# Replacements in a nanobody against a MarR family regulator

The target was a MarR family winged helix-turn-helix transcriptional regulator from Pseudomonadota: MDWQRQLNVLLKPLGLTQPQFAILAVCGWLTRDCEQITQHSIANFTGMDRMHISQIVSRLERDGLIEKRIDPQDQRANLLSLSKEGLAQLRIAMPVVEAFDTAFFVKTASRD

The starting binder was a nanobody (VHH): QVQLVESGGALVQPGGSLRLSCAASGFSDNSLMTSWYRQAPGKEREWVAAIYIRSGKTSYEDSVKGRFTISRDDARNTVYLQMNSLKPEDTAVYYCARADAEGDGLEEYWGQGTQVTVSS

The site was a largely hydrophobic helical surface, formed by target residues from Arg5 to Leu14 and from Ile92 to Lys107. All three CDR loops and one framework residue of the nanobody met it. Numbering runs sequentially along each chain, without an antibody scheme.

Nothing was tested at the bench, so every structure and effect on binding here is a model's prediction. Each mutant was made from, and compared with, the best design so far, called the reference.

## Glutamate in place of Ile53, serine in place of Asp104

Predicted affinity stayed about level with these two replacements, and neither was kept. CDR2 position 53 had no consistent target contact before or after. In CDR3, Asp104 had formed a salt bridge with target Lys107, whereas serine only brushed target Gln6 and Phe104. The bridge therefore seemed dispensable.

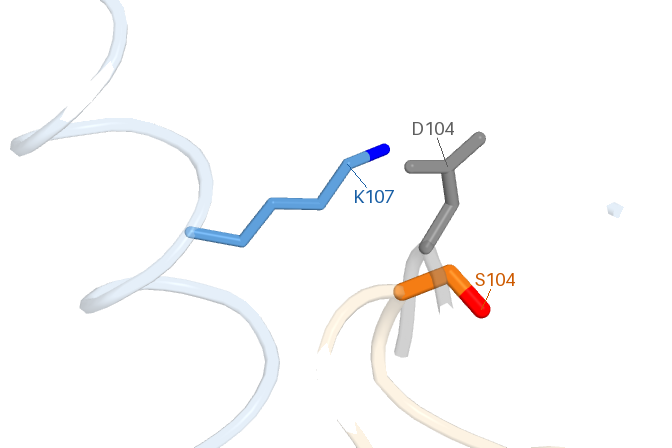
Serine in place of Asp104 near target Lys107, with the old side chain gray, the new one orange and target residues blue. The close-ups each come from a single predicted structure, whose polar contacts are dashed; some don't hold up in repeat predictions, and the text doesn't count them.

## Glutamine in place of Gly103

Glutamine made little difference to the modelled interaction, so the reference stood. This CDR3 position traded a faint contact with target Lys107 for an equally faint one with target Ala103, suggesting that the added side chain found little to hold.

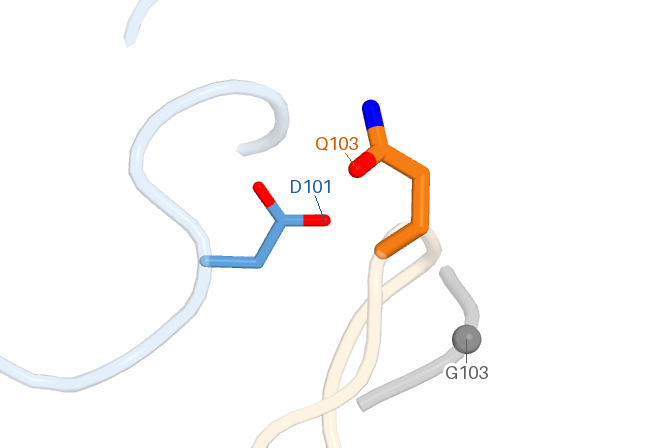
Glutamine in place of Gly103 with target Asp101, the old binder overlaid on the new pose.

## Aspartate in place of Ser59

The aspartate mutant was a poorer predicted binder and was dropped. Ser59 in CDR2 had rested against target Pro13 and hydrogen-bonded to its backbone, while the mutant could not be placed reliably. A charged aspartate side chain cannot donate a hydrogen bond as serine's hydroxyl can, which may explain the loss.

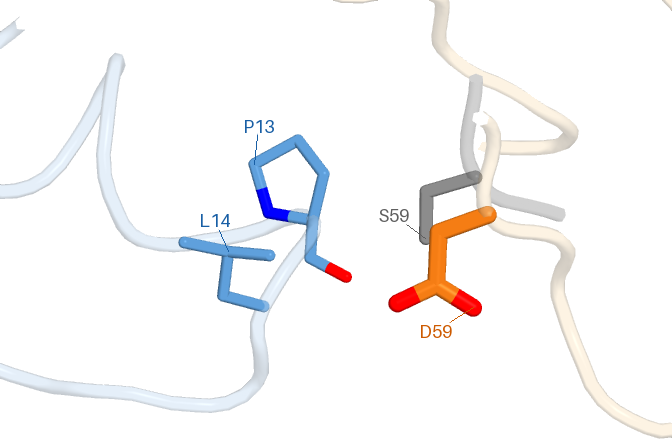
Aspartate in place of Ser59, with target Pro13 and Leu14.

## Valine in place of both Gly105 and Leu106

With two valines in CDR3, predicted affinity decreased sharply. Gly105 had only grazed the target, but Leu106 had lain against target Gln6, Val9, Leu10 and Phe100, its backbone hydrogen-bonded to that glutamine. No dependable pose emerged for the mutant. Shortening residue 106 or restricting the loop at 105 could each have been responsible.

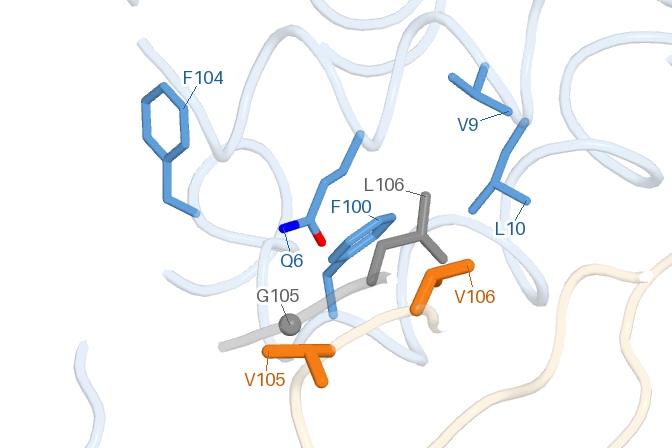
Valine in place of Gly105 and Leu106, with target Gln6, Val9, Leu10, Phe100 and Phe104.

## Aspartate in place of Tyr52, phenylalanine in place of Leu106

This mutant was far less likely to bind, by the model. Tyr52 in CDR2 had covered target Pro13, Leu14, Ile92 and Val96 and hydrogen-bonded to the backbone of target Leu10. The new pose was uncertain. Aspartate probably suited that nonpolar patch poorly, though a rigid ring at binder position 106 may also have fitted badly.

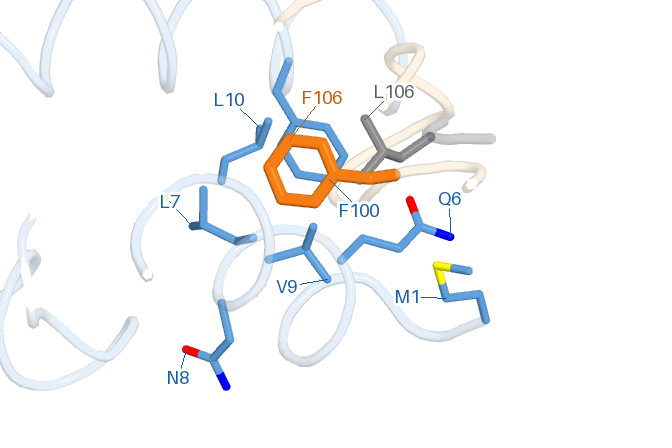
Phenylalanine in place of Leu106, overlaid on the earlier pose, with target residues including Gln6, Val9, Leu10 and Phe100.

## Tyrosine in place of Lys57

The modelled interface improved with tyrosine, and this mutant became the reference. Lys57 in CDR2 had contacted target Ile92; tyrosine kept that contact and reached target Leu14 too. A broad aromatic ring plausibly covered these aliphatic side chains better than a flexible, charged lysine.

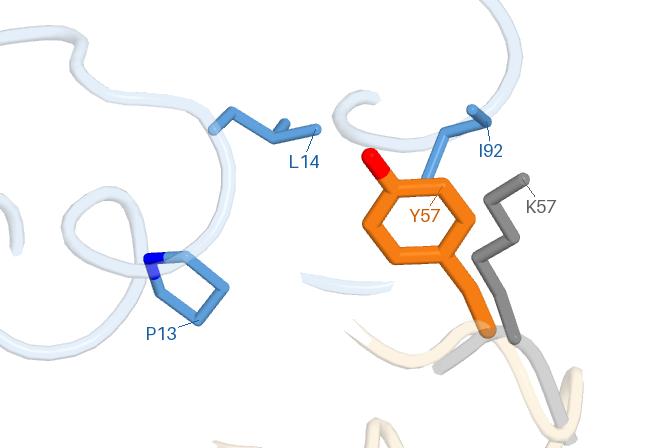
Tyrosine in place of Lys57, with target Pro13, Leu14 and Ile92.

## Valine in place of Ala50, methionine in place of Tyr52

Together these CDR2 replacements made the modelled interaction much weaker. Ala50 had sat against target Pro13, which the binder's Tyr52 also touched, and the mutant had no trustworthy pose. Valine may have crowded the proline, while methionine lacked tyrosine's ring and hydroxyl. Their effects could not be separated.

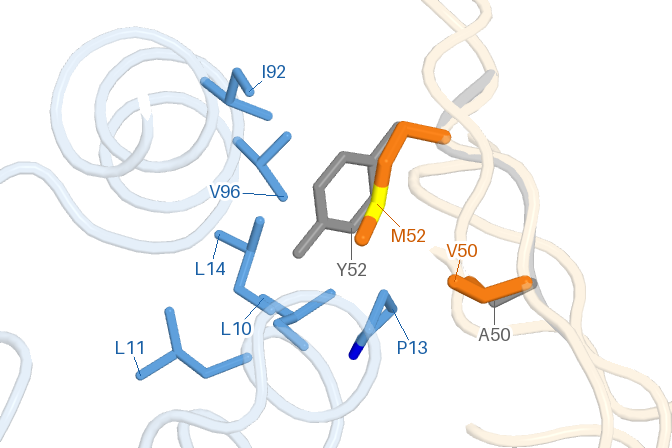
Valine in place of Ala50 and methionine in place of Tyr52, overlaid on the earlier pose, with target Leu10, Pro13, Leu14, Ile92 and Val96.

## Phenylalanine in place of Ala50

Phenylalanine alone produced a far poorer predicted binder. Alanine's methyl group had met target Pro13 directly, and with the ring there the complex could not be modelled with confidence. The likeliest reading was that the space allowed only a small side chain.

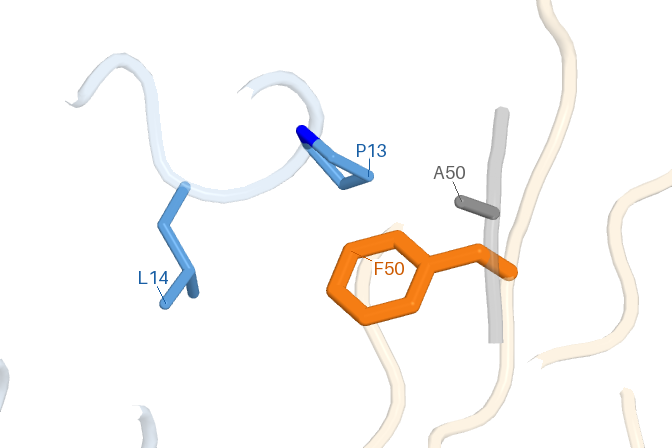
Phenylalanine in place of Ala50, with target Pro13 and Leu14.

## Histidine in place of Leu32, asparagine in place of Leu106

The modelled interface deteriorated severely without these two leucines. Leu32 in CDR1 and Leu106 in CDR3 had both contacted target Leu10 and Phe100; the mutant's placement was unresolved. Polar side chains presumably made poor partners for this oily patch, although neither could be blamed individually.

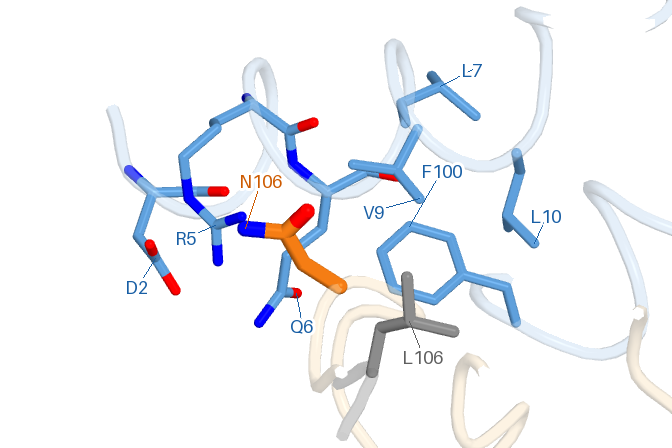
Asparagine in place of Leu106, overlaid on the earlier pose, with target residues including Gln6, Val9, Leu10 and Phe100.

## Methionine in place of Tyr52, proline in place of Gly105

A large decrease in predicted affinity followed this pair. Tyr52 had spanned both segments of the site, while Gly105 had only skimmed target Gln6 and Phe100. The mutant gave no reliable pose. Proline may have distorted CDR3, but every mutant lacking Tyr52 fared badly, hinting that it mattered even though it was never replaced alone.

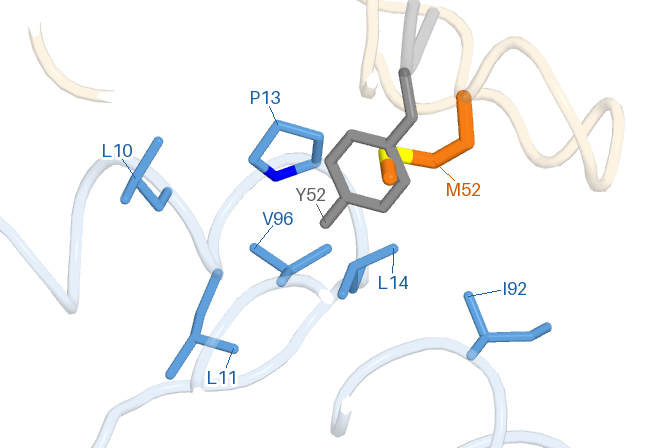
Methionine in place of Tyr52, with target Leu10, Leu11, Pro13, Leu14, Ile92 and Val96.

## Methionine in place of Thr34, serine in place of Asp104

The modelled interaction got stronger, and both replacements were carried forward. In the Tyr57 reference, Asp104 had only lightly touched target Phe100, whereas serine hydrogen-bonded to target Gln6. CDR1 position 34 made no persistent target contact either way. The new bond may have helped, but the same serine had brought no gain alongside Glu53, so an indirect effect of Met34 was also possible.

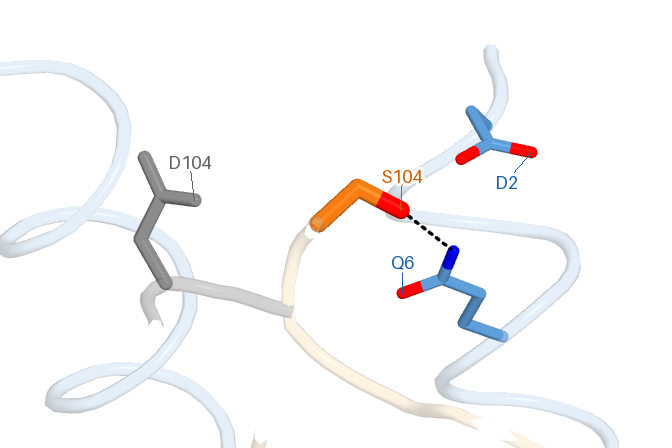
Serine in place of Asp104 with target Asp2 and Gln6, the old binder overlaid on the new pose.

## Proline in place of Gly103

Proline left predicted affinity essentially unchanged, and the reference was retained. Glycine had made glancing contact with target Lys107, and proline had no regular partner. The loop apparently tolerated a stiffer backbone here.

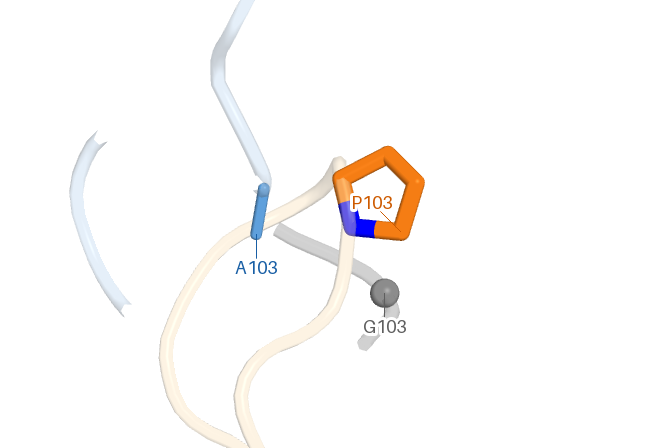
Proline in place of Gly103 with target Ala103, the old binder overlaid on the new pose.

## Arginine in place of Leu32

By the model, arginine made the nanobody much less likely to bind. Leu32 had nestled against target Leu10, Val96 and Phe100. Arginine instead touched target Ala99 and hydrogen-bonded to the backbone of target Val96, which seemingly could not repay the lost hydrophobic packing.

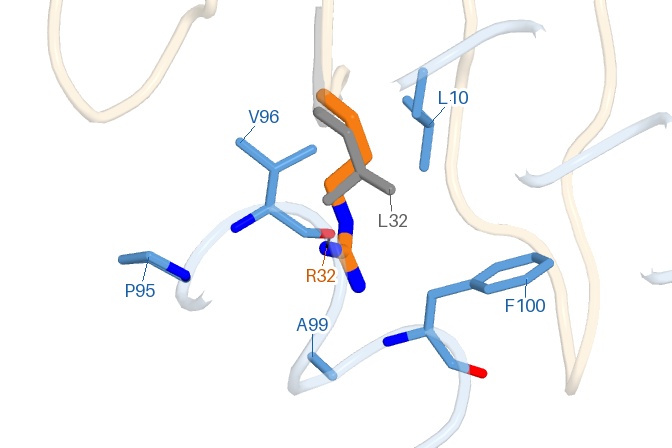
Arginine in place of Leu32, with target Leu10, Pro95, Val96, Ala99 and Phe100.

## Phenylalanine in place of Met33

This CDR1 replacement caused the modelled interface to deteriorate greatly. Phenylalanine touched target Val9, Leu10 and Pro13 just as methionine had, but binder Leu32 lost target Phe100, and binder Leu106 lost target Leu10. The rigid ring probably disturbed neighbouring contacts that flexible methionine had accommodated.

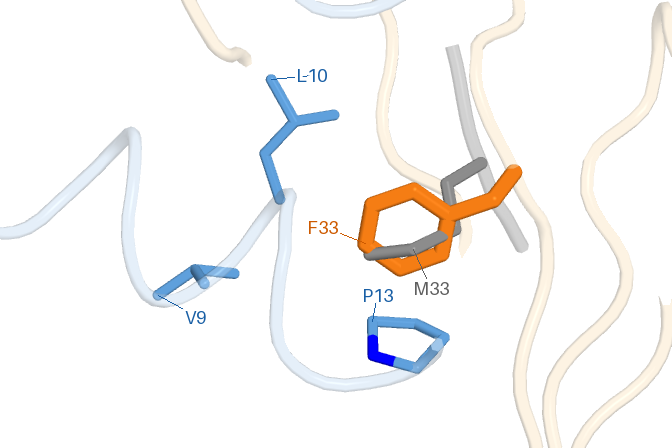
Phenylalanine in place of Met33, with target Val9, Leu10 and Pro13.

## Tryptophan in place of Ala101, valine in place of Leu106

The result was a much poorer predicted binder. Ala101 in CDR3 had scarcely reached target Ala99 and Ala103, and tryptophan settled against target Phe100, which binder Leu32 no longer contacted. Val106 kept the backbone hydrogen bond to target Gln6 but lost target Val9 and Leu10. Valine looked too short, and tryptophan may also have displaced Leu32.

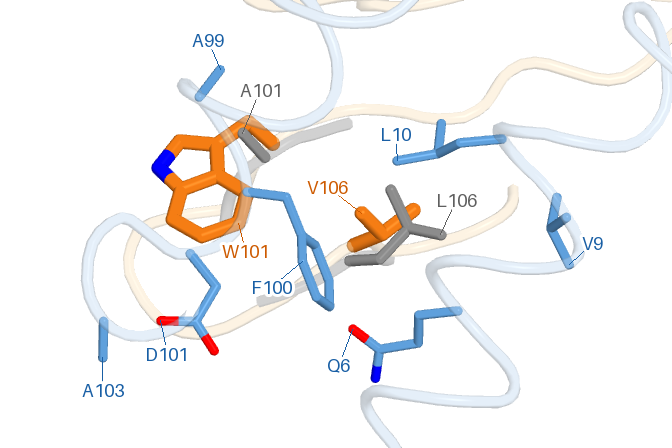
Tryptophan in place of Ala101 and valine in place of Leu106, with target residues including Gln6, Val9, Leu10 and Phe100.

## Proline in place of Gly103, glycine in place of Ser104

Predicted affinity increased, and both replacements were kept. Pro103 made only light contact with target Ala103 and Lys107. Binder position 104 exchanged serine's hydrogen bond to target Gln6 for a backbone-to-backbone bond with target Ala103. Proline alone had changed little, so the gain probably came from glycine's backbone freedom, perhaps in concert with the proline.

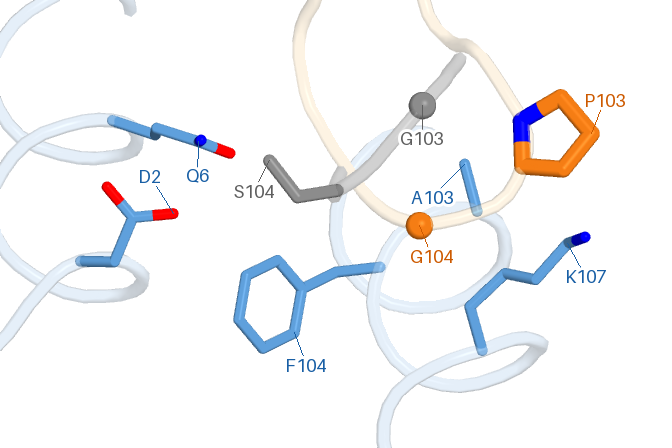
Proline in place of Gly103 and glycine in place of Ser104, with target Asp2, Gln6, Ala103, Phe104 and Lys107.

## The resulting design and what the target favored

That last mutant was the best overall, a far better predicted binder than the start, with a confidently modelled interface. It differed from the start by carrying Met34, Tyr57, Pro103 and Gly104: QVQLVESGGALVQPGGSLRLSCAASGFSDNSLMMSWYRQAPGKEREWVAAIYIRSGYTSYEDSVKGRFTISRDDARNTVYLQMNSLKPEDTAVYYCARADAEPGGLEEYWGQGTQVTVSS

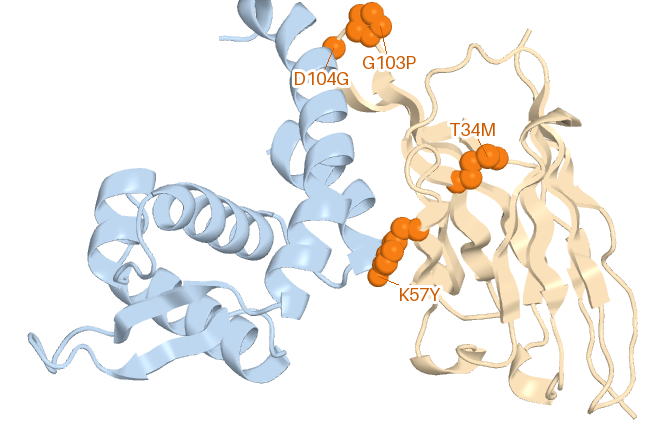
The whole final complex, with the target pale blue, the binder pale orange and side chains that differ from the start as orange spheres.

The predictions favored a closely fitted hydrophobic core. Binder Leu32 and Leu106 shared target Leu10 and Phe100, with flexible Met33 alongside. In CDR2, tyrosines at 52 and 57 covered target Leu14 and Ile92, while small Ala50 and hydrogen-bonding Ser59 met target Pro13. Binder Trp47 lay against target Lys12 and Pro13, and binder Glu108 formed a salt bridge with target Arg5, but neither was varied.

Binder positions 103 and 104 were more forgiving, with proline followed by glycine the preferred pair. The predictions argued against a positive charge at binder position 32, a negative charge at 59 and bulky rings at 33 or 50. On the evidence of paired replacements only, they also disfavored giving up Tyr52 or Leu106.